The target is a DUF504 domain-containing protein from a Euryarchaeota archaeon.

Target sequence: MGEPLFPRDVLNRIKWTSGSSLTRAQVVILHRGAPGDRKKIPGSQIISVGHLFFETTEATIPLHRILEIWYDGKLLFDRGSVRNKESD

Starting nanobody, numbered sequentially along the chain: QVQLVESGGGLVQAGGSLRLSCAASGNISDEYIMGWYRQTPGSQRELVATIYEDRAINAGNTNYVDSVKGRFTISGDNAKNTVYLQMSSLKPEDTAVYYCNLIEFSPDLRGRSDYWGQGTQVTVSS

The predicted pose of the binder on its target:
Amino acid sequence: MGEPLFPRDVLNRIKWTSGSSLTRAQVVILHRGAPGDRKKIPGSQIISVGHLFFETTEATIPLHRILEIWYDGKLLFDRGSVRNKESD
Amino acid sequence: QVQLVESGGGLVQAGGSLRLSCAASGNISDEYIMGWYRQTPGSQRELVATIYEDRAINAGNTNYVDSVKGRFTISGDNAKNTVYLQMSSLKPEDTAVYYCNLIEFSPDLRGRSDYWGQGTQVTVSS
């Protein structure tokens, strides 16, 4: 899989791959007001992953807010700069 | 409550062009996804193209289903709360009811609101 810009695909791969579990993932989102404008969402809080957003026990979060996805300490997705208005 | 008003559908020959418009009436949140889905009888609605916007940080991007890339262009006019779908090089398989969709995200992300237009028919004759 050579397309690192699709966080939905990364989350679904973790969810549906044998031997993997979202409970071992951590999702970092853009969240203004938090330190560094970042908030960590434990994968154990994720209820569903939709086409345009995902739901946690506490929130409905656009996939576009995802900055990083970690699994067992390994970075699987990195969006880069938070100033990506003109690029995908 | 937000209402979506769609326009621009119709009958066109293969290879032709149409421009769909969707205007949202009322105030919408700073963070939203707006765009177009399409549906043929007996099938689920298919995502066609969307714009994500977060006006508070001036962030945005677009997304397309592979079958329309290079032929359709989604664009927005934030001053009018309106999105457009420019459809070019139309094929008979593009024939469907096209629905405008708006998803708003609350500032605290504790909720979202989904709105759908009534749909506009696009028919592409061979």
């Amino acid at each position: 899989m050579g397309e690192p810009l699709f966080p939905r695909d990364v989350l679904n791969r973790i969810k549906w791959t044998s031997g993997s579990s979202l409970t071992r993932a951590q999702v970092v989102i853009l969240h203004r007001g938090a330190p560094g404008d970042r908030k960590k969402i434990p994968g154990s809080q994720i209820i569903s992953v939709g086409h345009l957003f995902f739901e946690t026990t506490e929130a409905t979060i656009p996939l576009h807010r995802i900055l990083e996805i970690w699994y067992d300490g390994k970075l699987l997705f990195d969006r880069g700069s938070v100033r990506n208005k003109e690029s995908d | 409550q937000v209402q979506l008003v769609e326009s621009g559908g119709g009958l066109v020959q293969a290879g032709g062009s149409l421009r769909l418009s969707c205007a949202a009436s009322g105030n919408i949140s700073d963070e939203y996804i707006m765009g177009w889905y399409r549906q043929t009888p007996g099938s689920q609605r298919e995502l066609v193209a969307t714009i994500y916007e977060d006006r508070a940080i001036n962030a945005g991007n677009t997304n397309y289903v592979d079958s329309v890339k290079g032929r359709f262009t989604i664009s927005g006019d934030n001053a009018k709360n309106t999105v457009y779908l420019q459809m070019s090089s139309l094929k008979p398989e593009d024939t469907a009811v096209y629905y405008c969709n708006l998803i708003e995200f609350s500032p605290d992300l504790r909720g979202r609101s989904d709105y759908w237009g009534q749909g506009t028919q696009v028919t592409v004759s061979s």

Every structure and outcome here is a computed prediction, not an experimental measurement.

## Trial 1: Ser29Phe/Ala56Pro

The binder's Ser29, in CDR1, has no lasting target contact, and Ala56, in CDR2, grazes target Arg32. Is binding lost with these changes?

Result: No, it's predicted to be gained, and this becomes the running best. Neither new residue keeps a contact, but the binder shifts and its Ile33 reaches target His64, so the benefit may be indirect.

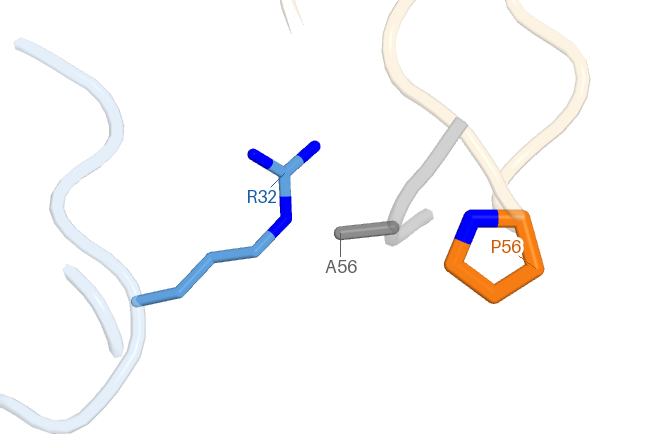
Ala56Pro near target Arg32, with the old side chain gray, the new one orange and the target blue. These views use one predicted model apiece and draw its polar contacts as dashes; the description keeps to bonds found in a majority of the models.

## Trial 2: Asn58Asp/Ile103Tyr

The binder's Asn58, in CDR2, holds no contact, while Ile103, in CDR3, brushes target Leu52 and Phe53. Does the variant hold on as well as before?

Result: No, it's predicted to hold on less well. Asp58 forms salt bridges with target Arg79 and Arg83, and Tyr103 presses against Leu52 and Phe53. However, binder Ile33 loses target His64, which may outweigh those gains.

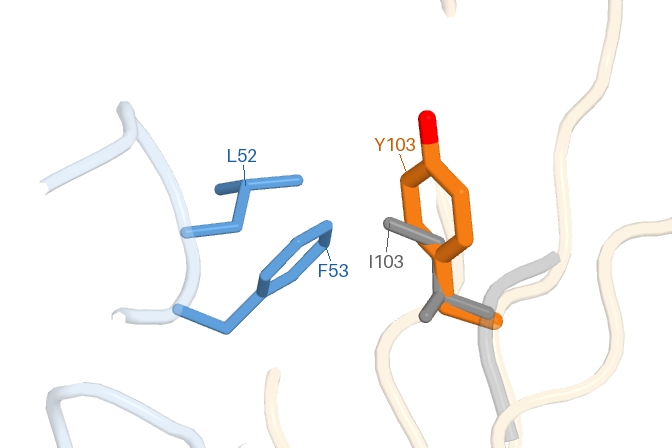
Ile103Tyr beside target Leu52 and Phe53.

## Trial 3: Tyr52Val/Arg112Tyr

In CDR2, Tyr52 rests on target Pro62 and His64. In CDR3, Arg112 lies against target Phe53 and Thr60 and pairs with Glu55. Does replacing both make a better binder?

Result: No, a far worse one in prediction. No reliable binding pose emerges. Valine probably cannot cover the ring's surface, and tyrosine lacks the charge for a salt bridge.

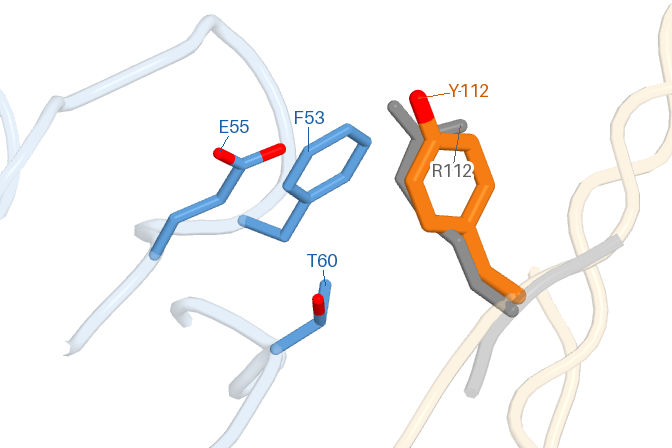
Arg112Tyr with target Phe53, Glu55 and Thr60.

## Trial 4: Phe105Leu/Leu109Arg

In CDR3, Phe105 covers target Phe53, Thr60 and Pro62, while Leu109 leans on target Arg65 and hydrogen-bonds to Thr60, backbone to backbone. Do these changes compromise recognition?

Result: Yes, predicted recognition is severely compromised. The binder has no convincing placement, perhaps because leucine covers less surface and arginine brings positive charge near target Arg65.

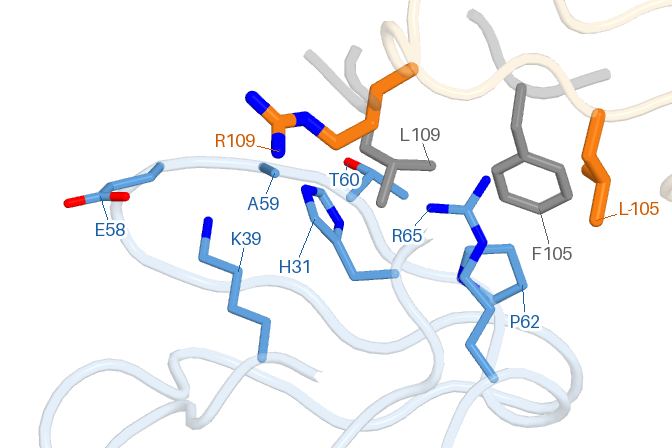
Phe105Leu/Leu109Arg with target residues including Thr60, Pro62 and Arg65.

## Trial 5: Ile33Gln/Asp54Arg

Ile33, in CDR1, touches target Leu52 and His64, and Asp54, in CDR2, forms a salt bridge with target Arg32. Is binding lost?

Result: Yes, predicted binding declines sharply, leaving the pose uncertain. The charge reversal may repel Arg32, and polar glutamine may suit Leu52 poorly.

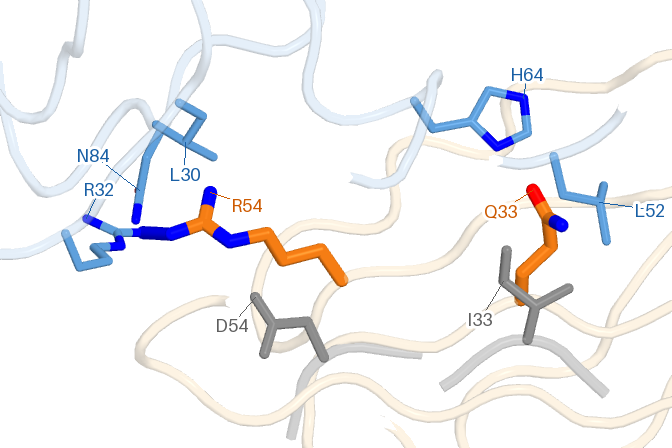
Ile33Gln/Asp54Arg with target residues including Arg32, Leu52 and His64.

## Trial 6: Glu53Met/Pro107Asp

Neither Glu53, in CDR2, nor Pro107, in CDR3, consistently touches the target. Does the variant still hold on as well?

Result: No, its modelled hold is far weaker. The new residues make no lasting contacts either, but the pose moves and binder Ile33 leaves target His64. Contacts hardly explain so large a drop; proline may have helped shape the loop.

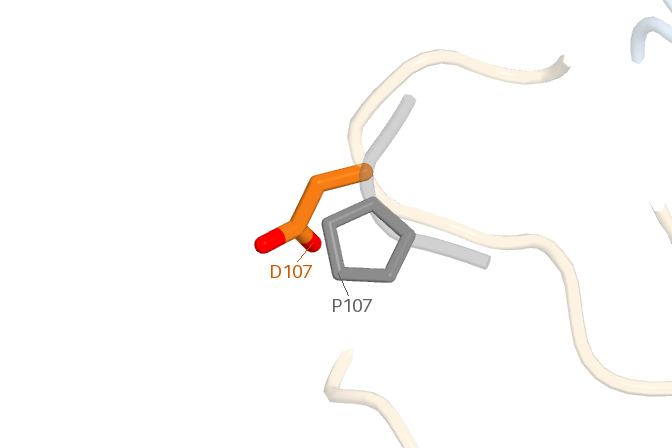
Pro107Asp, with no target residue close enough to draw.

## Trial 7: Tyr52Gln/Phe105Tyr

The binder's Tyr52 and Phe105 both meet target Pro62, from different loops. Do these changes make a better binder?

Result: No, it's predicted to be much worse, with no dependable pose. Losing one ring and adding a polar hydroxyl to the other may disrupt the packing around Pro62.

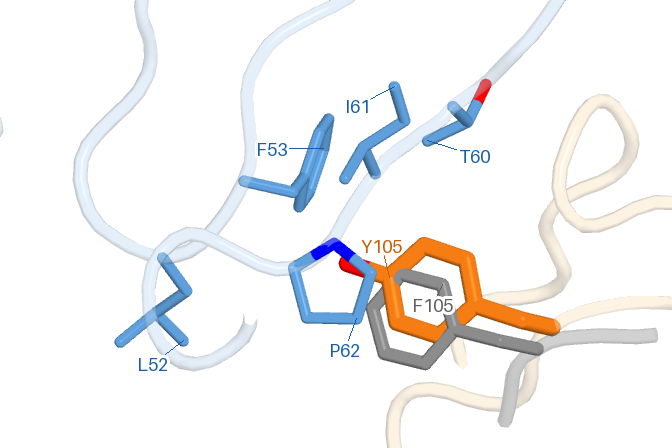
Phe105Tyr laid onto the earlier pose, near target Phe53, Thr60 and Pro62.

## Trial 8: Glu31Tyr/Tyr52Asn

Glu31, in CDR1, touches target Pro62 and pairs with Arg65, while binder Tyr52 covers target Pro62 and His64. Is recognition compromised?

Result: Yes, computed recognition suffers badly, and the binder cannot be placed with confidence. Giving up both a salt bridge and an aromatic contact is the likely cost.

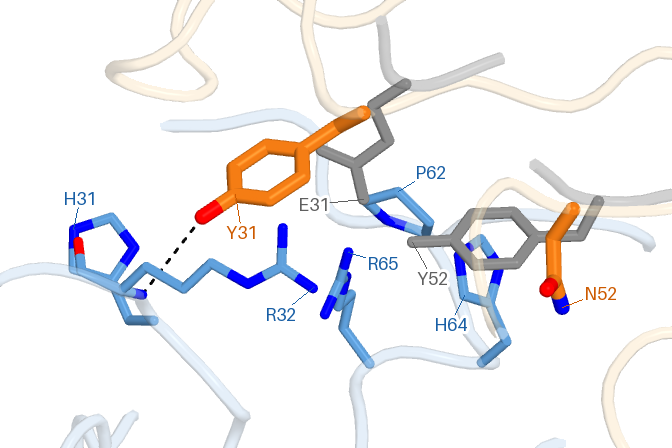
Glu31Tyr/Tyr52Asn near target Pro62, His64 and Arg65.

## Trial 9: Ile103Met/Leu109Phe

Binder Ile103 skims target Leu52 and Phe53, and binder Leu109 meets target Thr60 and Arg65. Is binding lost?

Result: Yes, predicted binding falls steeply, with no trustworthy pose. Both replacements are hydrophobic, which suggests that shape matters as well as greasiness.

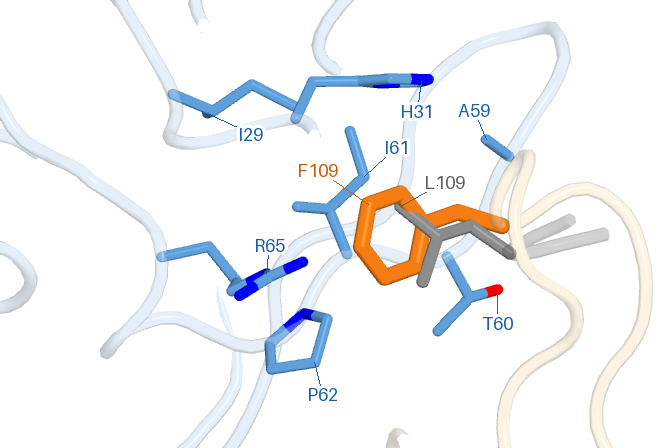
Leu109Phe near target Thr60, Pro62 and Arg65.

## Trial 10: Asp54Thr/Ile57Pro

Both CDR2 residues engage target Arg32, Asp54 through charge and Ile57 through packing. Does the variant hold on as well as before?

Result: No, it's expected to hold on less well. Neither replacement keeps a steady contact, so letting go of Arg32 is a plausible cause.

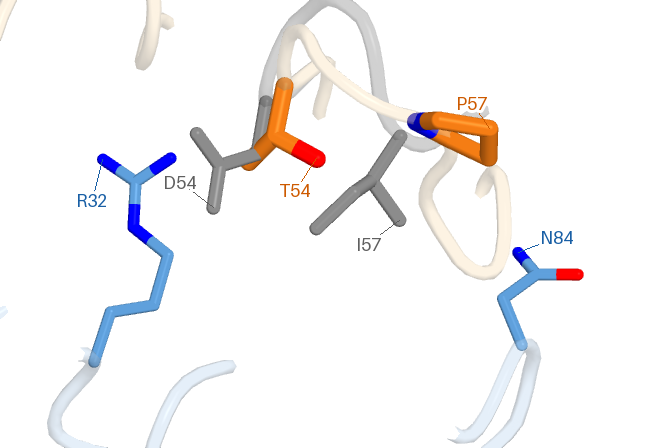
Asp54Thr/Ile57Pro with target Arg32 and Asn84.

## Trial 11: Ile33Tyr/Leu109Tyr

Binder Ile33 sits against target Leu52 and His64, and binder Leu109 against target Thr60 and Arg65. Do two tyrosines make a better binder?

Result: No, a worse one by prediction. Tyr33 adds hydrogen bonds to target Leu52, Leu63 and His64. Tyr109 keeps the backbone bond and hydrogen-bonds to target Arg65, which also pairs with binder Asp54. These richer contacts don't explain the decline.

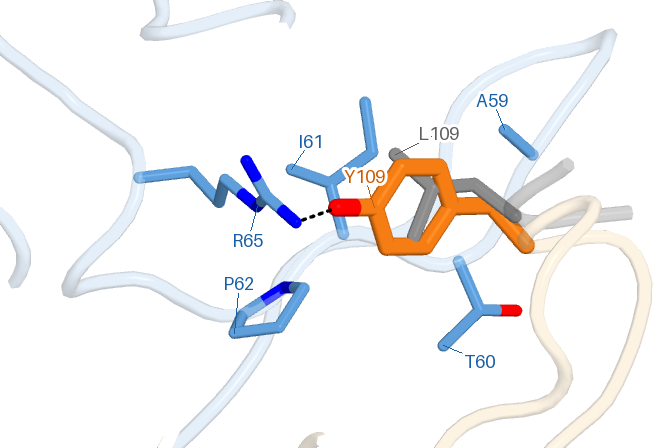
Leu109Tyr near target Thr60, Pro62 and Arg65.

## Trial 12: Leu109Ser/Arg112Trp

The binder's Leu109 and Arg112 both contact target Thr60, and reach target Arg65 and Glu55 respectively. Do these changes compromise recognition?

Result: Yes, modelled recognition deteriorates greatly, and no clear pose remains. Serine probably offers too little packing, and tryptophan cannot replace the positive charge.

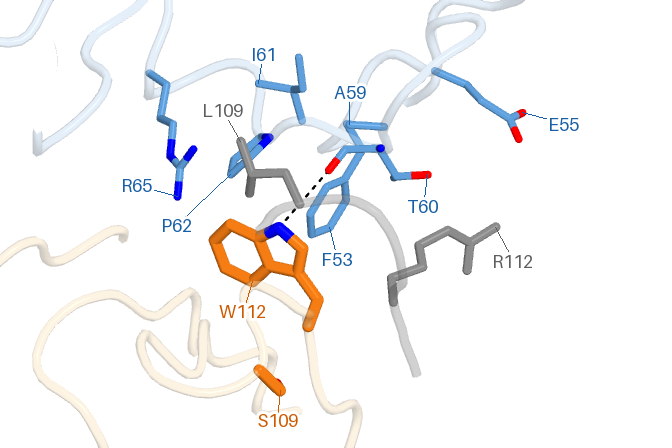
Leu109Ser/Arg112Trp near target Phe53, Glu55, Thr60 and Arg65.

## Trial 13: Ile57Gln/Gly111Tyr

Binder Ile57 rests on target Arg32, while Gly111, in CDR3, has no regular contact. Is binding lost?

Result: No, predicted binding improves, and this becomes the running best. Gln57 stays against Arg32, and Tyr111 just reaches target Thr60. Polar glutamine may suit its charged neighbour, or replacing glycine may steady CDR3; the trial cannot separate the two.

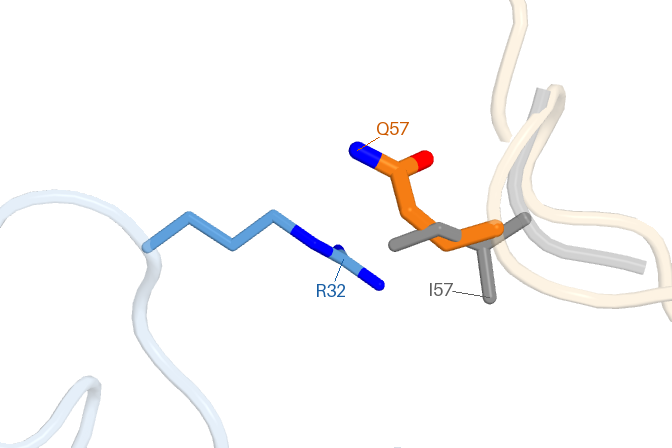
Ile57Gln beside target Arg32.

## Trial 14: Tyr52Leu/Arg112Glu

Binder Tyr52 lies on target Pro62 and His64, and binder Arg112 pairs with target Glu55. Does the variant hold on as well as the new running best?

Result: No, its predicted grip is far poorer, and its placement is unclear. Glu112 would likely repel Glu55, and leucine may be a poor substitute for a flat ring.

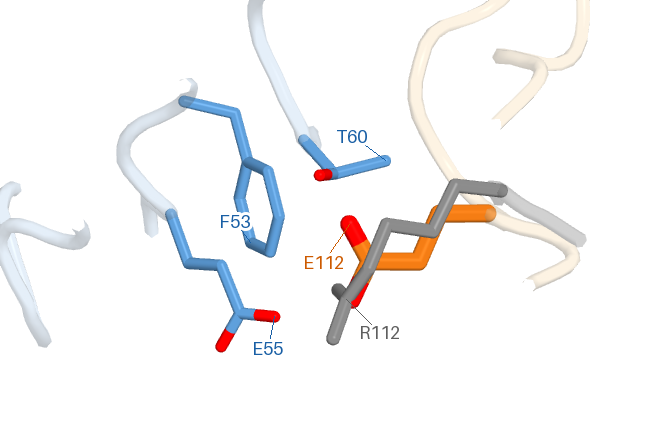
Arg112Glu laid onto the earlier pose, with target Phe53, Glu55 and Thr60.

## Trial 15: Glu31Trp/Phe105Tyr

Binder Glu31 pairs with target Arg65 and, like binder Phe105, touches target Pro62. Do larger side chains make a better binder?

Result: No, the prediction is far worse, without a credible pose. Tryptophan cannot form the salt bridge, and the extra bulk may crowd Pro62.

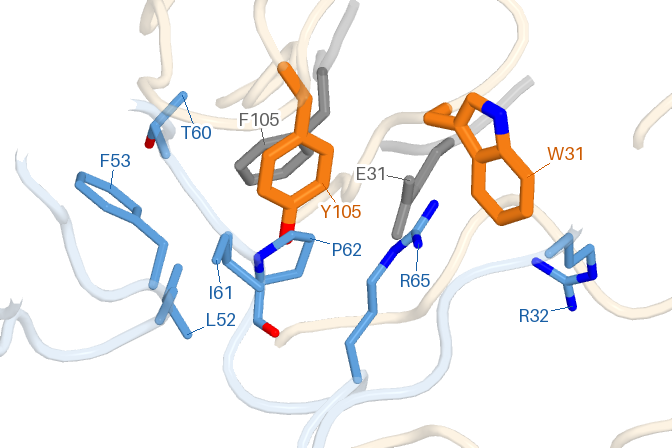
Glu31Trp/Phe105Tyr laid onto the earlier pose, near target Phe53, Pro62 and Arg65.

## Trial 16: Phe105Met/Arg112Leu

The binder's Phe105 and Arg112 share target Phe53 and Thr60, with the arginine also reaching Glu55. Is recognition compromised?

Result: Yes, predicted recognition drops heavily, and the pose is unresolved. Without its ring and its charge, CDR3 probably fits these target strands poorly.

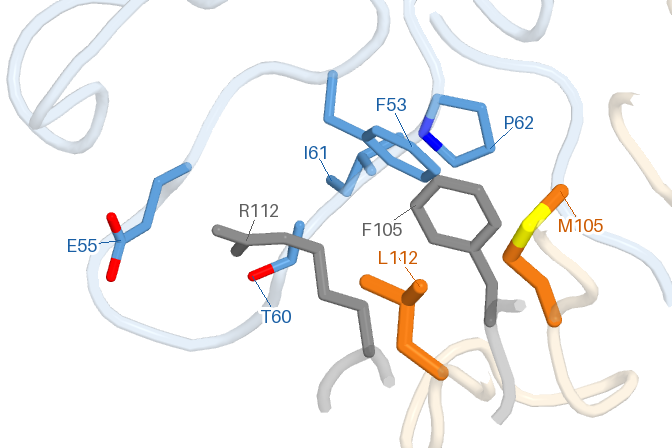
Phe105Met/Arg112Leu near target Phe53, Glu55, Thr60 and Pro62.

## Trial 17: Tyr52Arg/Phe105Ser

Between them, the binder's Tyr52 and Phe105 cover target Phe53, Thr60, Pro62 and His64. Is binding lost?

Result: Yes, computed binding declines greatly, with no reliable placement. A charged chain and a small polar one seem unlikely to reproduce the packing of two rings.

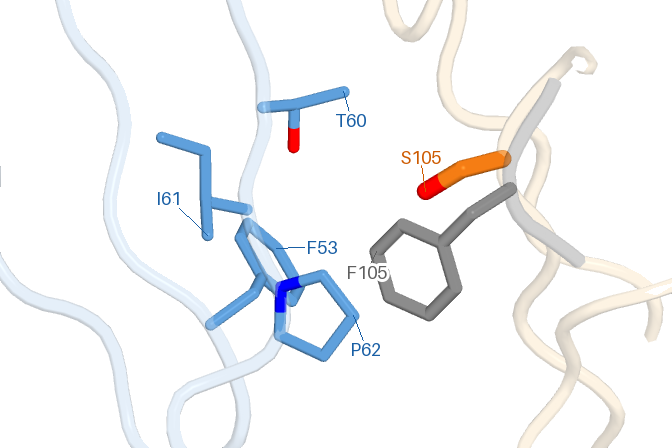
Phe105Ser laid onto the earlier pose, near target Phe53, Thr60 and Pro62.

## Trial 18: Thr50Phe/Leu109Asp

Thr50, in CDR2, lightly touches target Leu52, while binder Leu109 meets target Thr60 and Arg65. Does the variant still hold on as well?

Result: No, it's predicted to hold on far less well, in no definite pose. Aspartate could in principle pair with Arg65, but lost leucine packing or crowding by Phe50 may matter more.

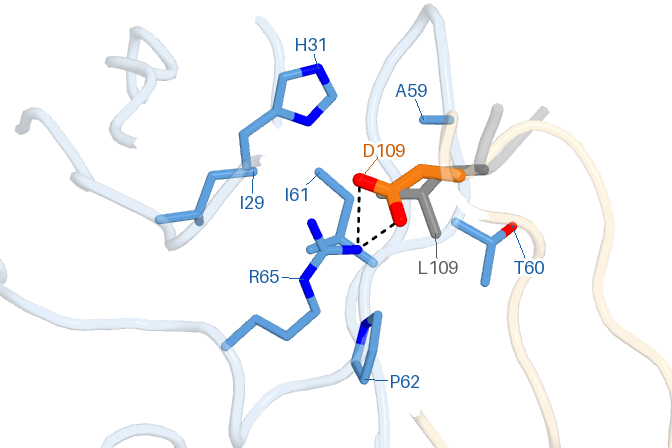
Leu109Asp near target Thr60, Pro62 and Arg65.

## Trial 19: Leu109Ser/Tyr111Thr

Binder Leu109 leans on target Arg65 and bonds to Thr60, which binder Tyr111 grazes. Do smaller side chains make a better binder?

Result: No, a much worse one in prediction, with an uncertain pose. Serine could still make the backbone bond, so lost side-chain packing or an altered loop shape seems the likelier cause.

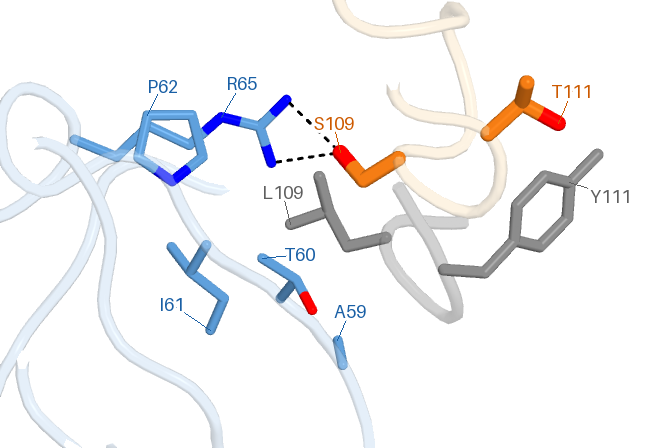
Leu109Ser/Tyr111Thr near target Thr60, Pro62 and Arg65.

## What this target wants

The best design overall comes from trial 13. It carries Ser29Phe/Ala56Pro/Ile57Gln/Gly111Tyr and is predicted to be far better than the start, with moderate confidence in its interface.

Final sequence: QVQLVESGGGLVQAGGSLRLSCAASGNIFDEYIMGWYRQTPGSQRELVATIYEDRPQNAGNTNYVDSVKGRFTISGDNAKNTVYLQMSSLKPEDTAVYYCNLIEFSPDLRYRSDYWGQGTQVTVSS

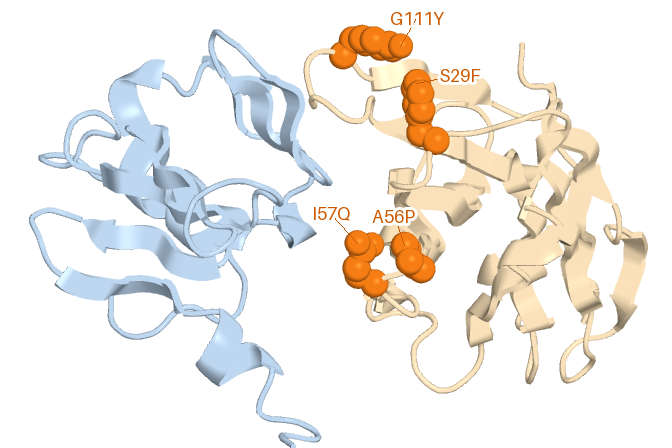
The final complex, with the target pale blue, the binder pale orange and the changed side chains as orange spheres.

The predictions favor keeping the binder's aromatic Tyr52 and Phe105 around target Pro62, and its aliphatic Ile33 against target Leu52 and His64. They also favor binder Ile103 by target Phe53, and Leu109 where CDR3 bonds to the backbone of target Thr60. Three charge pairs surround this core: binder Glu31 with target Arg65, binder Asp54 with target Arg32, and binder Arg112 with target Glu55.

The predicted gains come from changes at the edge of this site that leave the core residues in place. The predictions argue against removing or reversing those charges, replacing the central rings, or exchanging Leu109 for a polar, charged or aromatic residue, even when that adds contacts. Because every trial changes two residues together, each single-position preference remains an inference.